A nanobody against a bacterial methylated-DNA-protein-cysteine methyltransferase-like protein

Target sequence: MDEFEAIYALVRTIPAGCVLSYGEVGDRVGARPRTVGRAMAHSAEEDQVPWHRVVGSDGTLRVARHSPVLAAEQRRRLEKEGIVFDSRGRVPISFFW

Starting nanobody sequence: QVQLQESGGGLVQPGGSLRLSCAASGSISSIVVMGWYRQAPGKQRELVAAISNDDRTKYADSVKGRFTISRDNAKNTVYLQMNSLKPEDTAVYYCTAQLSNNPDDYWGQGTQVTVSS

The two are predicted to dock like this:
């Protein structure tokens, strides 16, 4: 199983209404957070996994650095799942899996 | 395909208890997470509790210490024990399942819980 497929398999286990950080995903599969970020960006193009449930460890929507459109879509999906963002636009720690 | 059947809802007085059950059937070997969500009229659906196949649990802050999620692997059933119920817990409660081989979540039809004097 290639590194992206291992990342994808783990991301599919994140419950709706919860998130994990890039670092936590990476720790679980033996990949660096940067590699997880590349996998999520690649997945977002093909919409194959719930990539929107992976966020920065501080709750930031890191995809915004590359695509404001995808960041808005990520926020929309998380809100539909019941996540309530704080005043800084971050996912509070209470939603972490 | 996975089918989810909820039971155990009803009317209860404040301070009372209920136990919800959700039996899973179908292609259950690939289930990796089961959980309970609730939705009150006019509000967003929210996670109440989730349990993974390795027994990791998550609870909403509003229910911690009052609700307990558990499972019985022999029966492919997950439970939500709800104690010290409050009127604010009134909602339709939905069972959910997530599979290792499918990006979509599966949902039961829901069971009504009403906490009222």
């Amino acid at each position: 199983m290639d590194e992206f497929e291992a990342i994808y398999a783990l991301v599919r286990t994140i419950p709706a209404g919860c998130v994990l950080s890039y670092g936590e995903v990476g720790d679980r599969v033996g990949a660096r957070p940067r590699t997880v970020g590349r996998a999520m960006a690649h997945s977002a193009e093909e919409d194959q996994v719930p990539w929107h449930r992976v966020v920065g460890s501080d709750g930031t929507l890191r995809v915004a650095r590359h695509s404001p459109v995808l960041a808005a879509e990520q926020r929309r999906r998380l809100e539909k799942e019941g996540i309530v963002f704080d005043s800084r636009g971050r996912v509070p720690i209470s939603f972490f899996w | 395909q996975v089918q989810l059947q909820e039971s155990g809802g009803g009317l209860v007085q404040p301070g009372g208890s209920l136990r919800l059950s959700c039996a899973a059937s179908g292609s259950i070997s690939s289930i990796v997470v089961m959980g309970w969500y609730r939705q009150a009229p006019g509000k967003q659906r929210e996670l109440v509790a989730a349990i993974s196949n390795d027994d990791r649990t998550k609870y909403a802050d509003s229910v911690k210490g009052r609700f307990t999620i558990s499972r019985d692997n022999a029966k492919n059933t997950v439970y939500l024990q709800m104690n010290s119920l409050k009127p604010e817990d009134t909602a339709v409660y939905y069972c959910t399942a997530q599979l290792s081989n499918n990006p979509d979540d599966y949902w039961g039809q829901g069971t009504q819980v009403t906490v009222s004097s």

The target site centres on the Ile14 to Cys18 loop, flanked by helical Arg12 and Thr13, the stretch from Asp47 to Arg53, Glu81, and a tail ending in Trp97. The nanobody initially meets it with all three binding loops (CDRs) and its framework Tyr37. Numbering is sequential along each chain, not by an antibody scheme.

Every structure and every effect on binding here is a computer prediction, with nothing measured. Each mutant is compared with the parent, the best design so far.

The first mutation, D105I, replaces a CDR3 aspartate that forms a salt bridge with target Arg53. Modelled with the target, the mutant is seemingly a far stronger binder, and it becomes the parent. Ile105 packs against target Ala16 and Glu81. Binder Tyr37 gains hydrogen bonds to the Gly17 and Glu81 backbones, while binder Gln98 loses its bond to Arg12. A nonpolar group probably suits this spot better than a negative charge near Glu81.

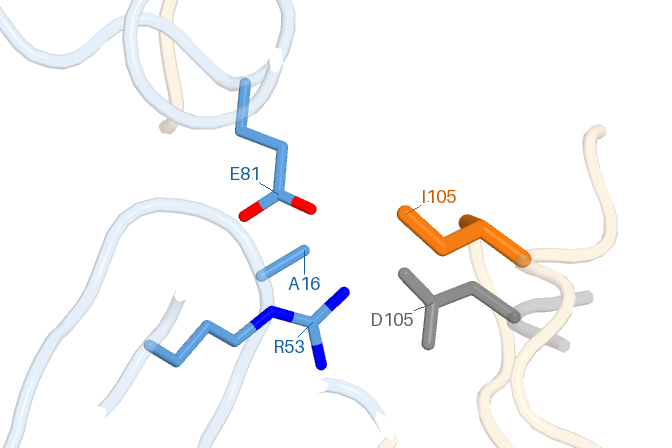
D105I beside target Ala16, Arg53 and Glu81, with the old side chain gray, the new one orange and target residues blue. Only one of the repeated predictions is pictured each time, with dashes for its possible hydrogen bonds; a bond that most other predictions lack is treated as absent in the text.

Q98H changes a CDR3 glutamine that hydrogen-bonds to the backbone of target Ile14 and Ala16 and lies against Pro15. With this mutation, the complex is predicted to be far less stable, and the parent stays. No reliable pose emerges. A rigid histidine ring probably cannot reproduce the reach and bonding geometry of the glutamine amide.

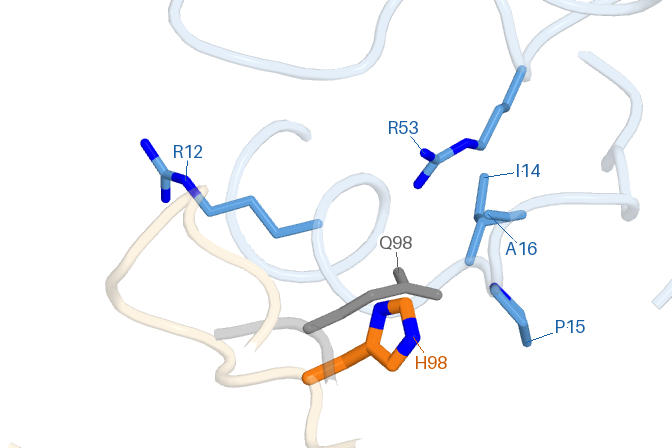
Q98H with target Arg12, Ile14, Pro15, Ala16 and Arg53.

N101G removes a CDR3 side chain that only grazes target Arg12. Predicted recognition is poorer than in the parent, so the mutation is dropped. Gly101 brushes Arg12 and Gln48, and binder Pro103 gains contacts with target Pro50 and Arg53. Binder Gln98 regains its bond to Arg12 but stops packing on Ala16. These contacts do not explain the decline, though glycine may loosen the loop.

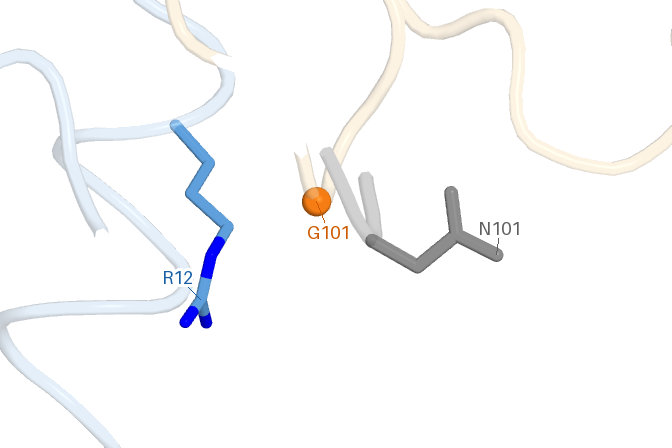
N101G next to target Arg12.

P103V replaces a CDR3 proline resting against target Gln48. The modelled mutant appears to be a stronger binder and becomes the parent. Val103 keeps the Gln48 contact and also reaches target Val49. Its branched, nonpolar side chain probably covers this surface more fully, and losing the proline ring may let the backbone adjust.

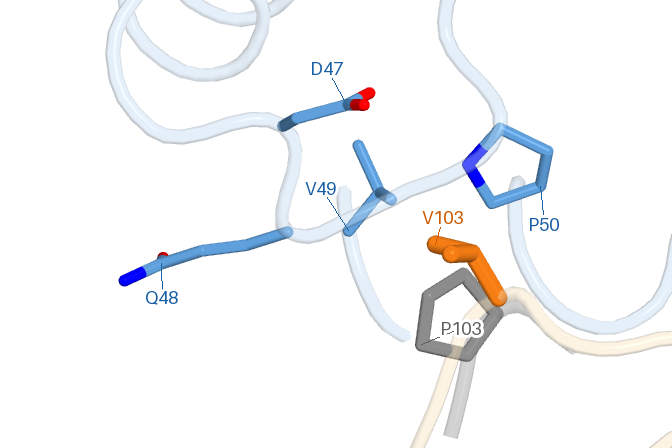
P103V with target Asp47, Gln48, Val49 and Pro50.

S52M, R56L and Q98Y come together. In CDR2, Ser52 and Arg56 both lie against target Trp97, with Arg56 also near the like-charged Arg28, while Gln98 bonds to the central loop. The complex is expected to be far less stable, and all three are discarded. The model cannot place this mutant with confidence. Losing Gln98 could be enough, given Q98H, but the effects cannot be separated.

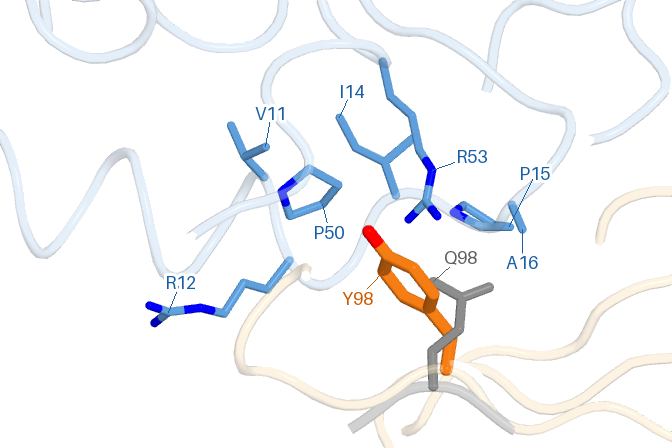
Q98Y, laid onto the parent's pose, with target Arg12, Ile14, Pro15 and Ala16.

I28T alters a CDR1 residue with no consistent target contact. Computed recognition is about equal to that of the parent, which is retained. Thr28 also stays clear of the target, and binder Val32 stops packing against Thr13. This position probably lies too far out for its polarity to matter much.

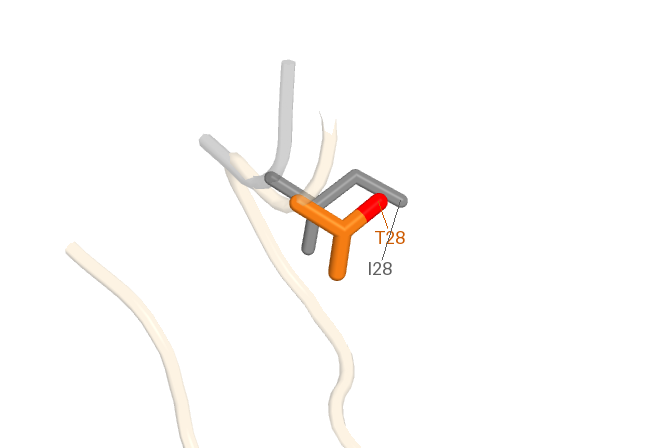
I28T, with no target residue near enough to draw.

The next mutant combines S52W, S100I and I105T. Binder Ser52 touches target Trp97, Ser100 skims Arg12, and Ile105 sits against Ala16 and Glu81. It is predicted to bind far more weakly and is set aside. Its pose is uncertain. Tryptophan may crowd the space beside Trp97, and threonine brings polarity to a nonpolar contact, but no single mutation can be blamed.

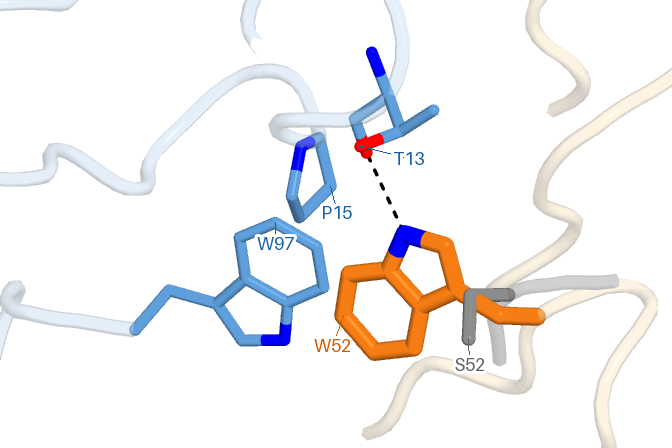
S52W with target Thr13, Pro15 and Trp97.

I105V trims a carbon from the binder side chain that packs against target Ala16 and Glu81. The modelled complex is about as stable as before, so the parent keeps its isoleucine. Val105 only lightly touches Ala16 and Arg53. This suggests that the earlier gain owes more to replacing aspartate with something nonpolar than to isoleucine's exact fit.

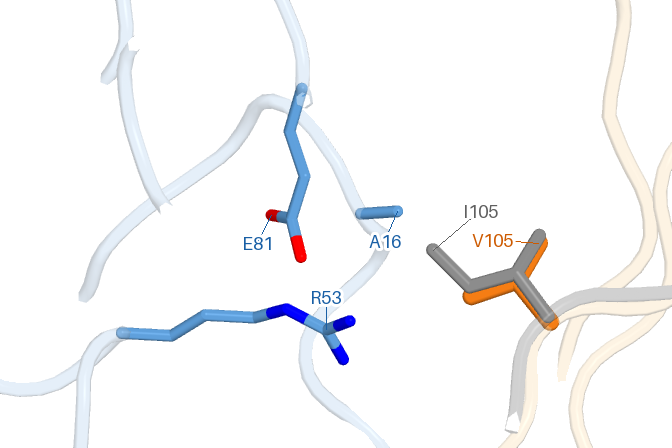
I105V with target Ala16, Arg53 and Glu81.

I105V now comes with T57L and S100K. Binder Ile105 contacts Ala16 and Glu81, while Thr57 just reaches target Trp97 and Ser100 just reaches Arg12. Predicted recognition improves over the parent, and all three mutations carry forward. Leu57 and Lys100 make backbone hydrogen bonds to Trp97 and Arg12 respectively, and Val105 again makes only light contact. Binder Arg56 now packs against target Arg28, while Val32 leaves Thr13. Since I105V alone changes little, the gain probably comes from position 57, position 100 or both, perhaps through better loop placement.

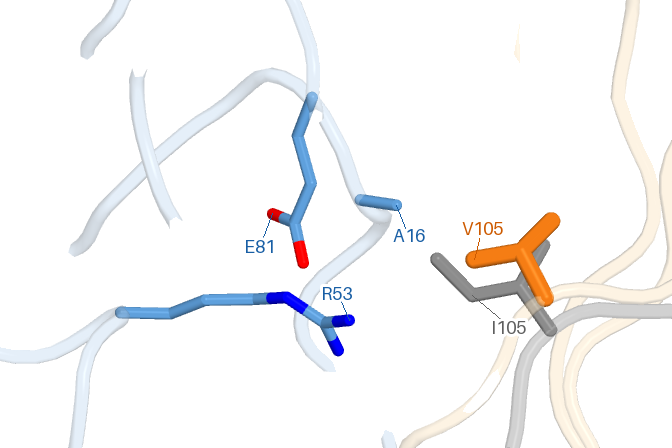
I105V in the triple mutant, with target Ala16, Arg53 and Glu81.

R56Y, L57I and N102R alter both CDR2 and CDR3. Binder Arg56 lies against target Arg28 and Trp97, Leu57 bonds to Trp97 through its backbone, and Asn102 grazes Gln48. In the model this is a far weaker binder, and the parent stands. No dependable pose is found. Changing two neighbours at Trp97 may disturb CDR2, although the added arginine could also be responsible.

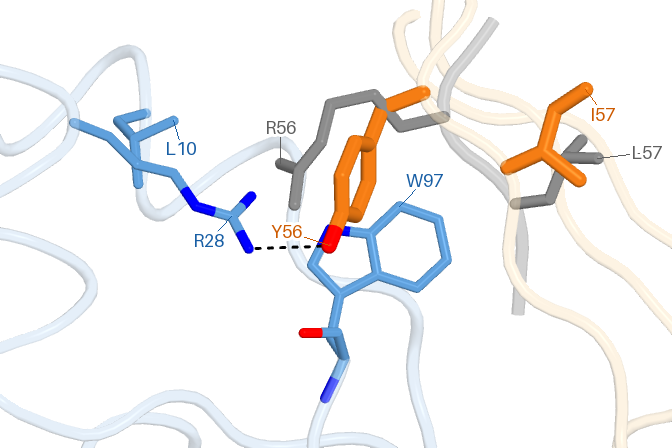
R56Y and L57I with target Leu10, Arg28 and Trp97.

N53R lengthens a CDR2 residue that has only slight contact with target Thr13. The predicted complex is far less stable, so asparagine stays. The new arginine finds no steady partner. Binder Arg56 loses its packing on Arg28, and Leu57 and Val103 lose their backbone bonds to Trp97 and Gln48. Binder Tyr37 gains packing on Ala16, and Gln44 a bond to target Glu79. A bulky positive residue near this arginine-rich face may shift the whole nanobody.

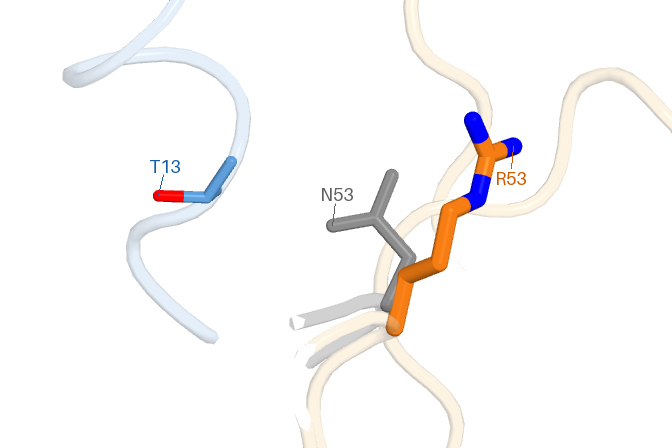
N53R next to target Thr13.

S52I, K100I and N102Q replace the binder serine against target Trp97, the lysine whose backbone bonds to Arg12, and the asparagine brushing Gln48. Recognition is computed to be far poorer than in the parent, and none is kept. The binding mode is unresolved. Like methionine and tryptophan, isoleucine may be too large at position 52, but each is tested only alongside other mutations.

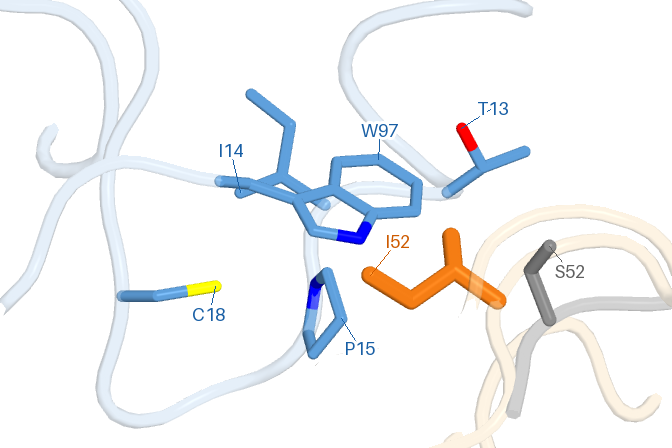
S52I, laid onto the parent's pose, with target Thr13, Pro15 and Trp97.

L57A shortens the CDR2 residue whose backbone bonds to target Trp97. The mutant is predicted to be a far weaker binder, so leucine remains. Ala57 loses that bond and scarcely meets Trp97. Binder Arg56 bonds to the Trp97 backbone instead and stops packing on Arg28, while Val33 loses Thr13. Alanine has the same backbone atoms, so leucine's side chain probably acts indirectly, holding CDR2 in a position that neither alanine nor the original threonine maintains.

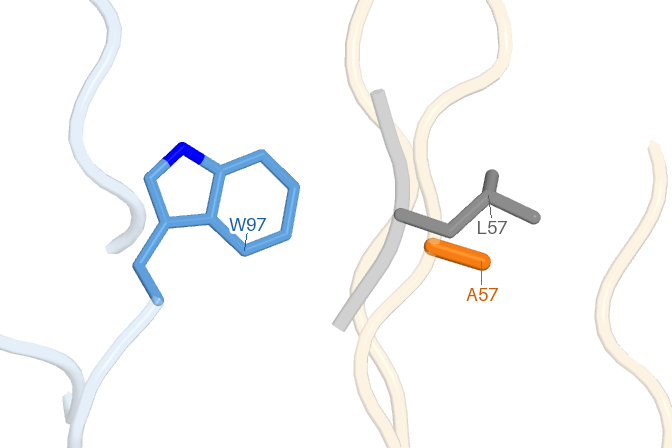
L57A beside target Trp97.

R56L, K58I and V103T affect two edges of the site. Binder Arg56 contacts target Arg28 and Trp97. Lys58 packs against Cys18 and Trp97 and bonds to the Ser94 and Phe96 backbones, while Val103 covers Gln48 to Pro50. The expected complex is far less stable, and the parent is unchanged. No convincing pose results. Isoleucine cannot donate lysine's side-chain hydrogen bonds, which is one plausible cause among the three mutations.

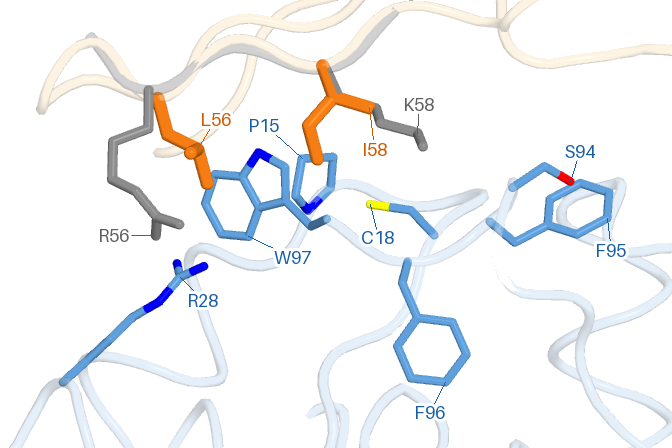
K58I and R56L, laid onto the parent's pose, with target Cys18, Arg28, Ser94, Phe96 and Trp97.

V33A shrinks a CDR1 side chain lying against target Thr13 and Pro15. Modelled recognition is far poorer than in the parent, and valine is retained. Ala33 reaches only Pro15. Binder Gln98 gains bonds to target Arg12 and Arg53, and Lys58 meets Phe95, but packing on Ala16 and Arg28 is lost. Valine's methyl groups probably fill a central space, and new polar contacts apparently do not make up for them.

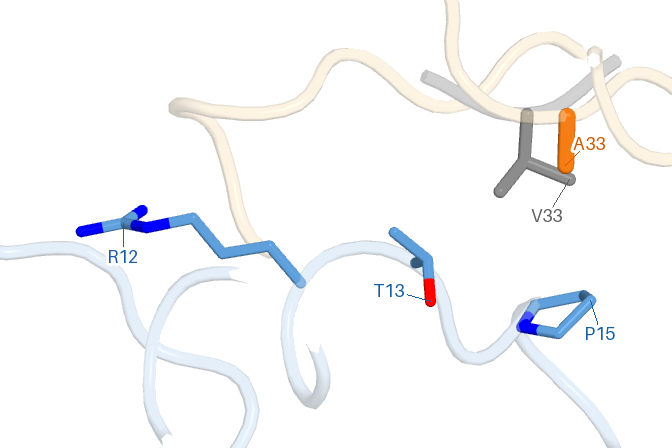
V33A with target Arg12, Thr13 and Pro15.

V32E, K58A and N101A change one residue in each CDR. Binder Val32 skims target Arg12, Lys58 holds the target's tail, and Asn101 brushes Arg12, Asp47 and Gln48. This mutant looks a far weaker binder in the model and is not kept. It has no well-defined pose. Removing Lys58's hydrogen bonds is again a plausible cause, though the other mutations may contribute.

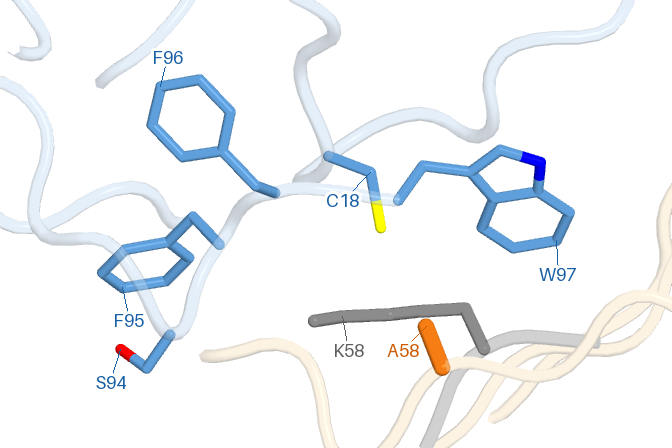
K58A with target Cys18, Ser94, Phe95, Phe96 and Trp97.

The best design overall carries T57L, S100K, P103V and D105V relative to the start. It is predicted to bind far better than the starting nanobody, with a confidently modelled interface.

Final nanobody sequence: QVQLQESGGGLVQPGGSLRLSCAASGSISSIVVMGWYRQAPGKQRELVAAISNDDRLKYADSVKGRFTISRDNAKNTVYLQMNSLKPEDTAVYYCTAQLKNNVDVYWGQGTQVTVSS

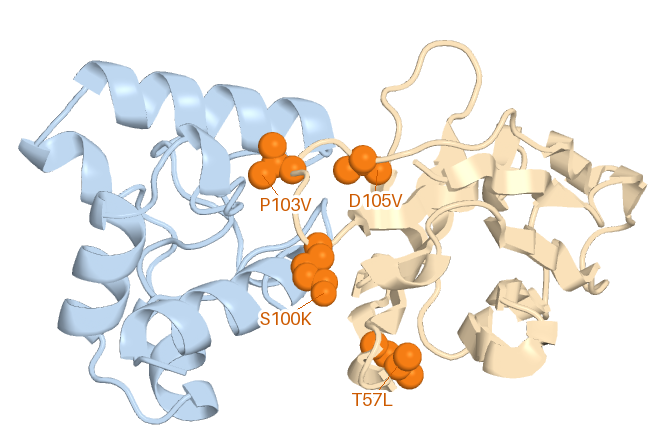
The final complex, with the target pale blue, the binder pale orange and the side chains that differ from the start as orange spheres.

The predictions favor a binder that combines nonpolar packing with hydrogen bonds to this target's exposed backbone. At the central loop, they favor glutamine at binder position 98 and valine at 33 against target Thr13 and Pro15, with Tyr37 bonding to Ala16, Gly17 and Glu81. In CDR3, they favor valine at 103 over target Gln48 to Pro50, and isoleucine or valine at 105, even at the cost of a salt bridge.

Around target Trp97, the models prefer leucine at binder position 57. Support for a small residue at 52, arginine at 56 and lysines at 58 and 100 is less direct, because these positions change only in combinations. The predictions argue against shrinking Val33 or Leu57, putting a ring at 98, adding arginine at 53 or placing glycine at 101.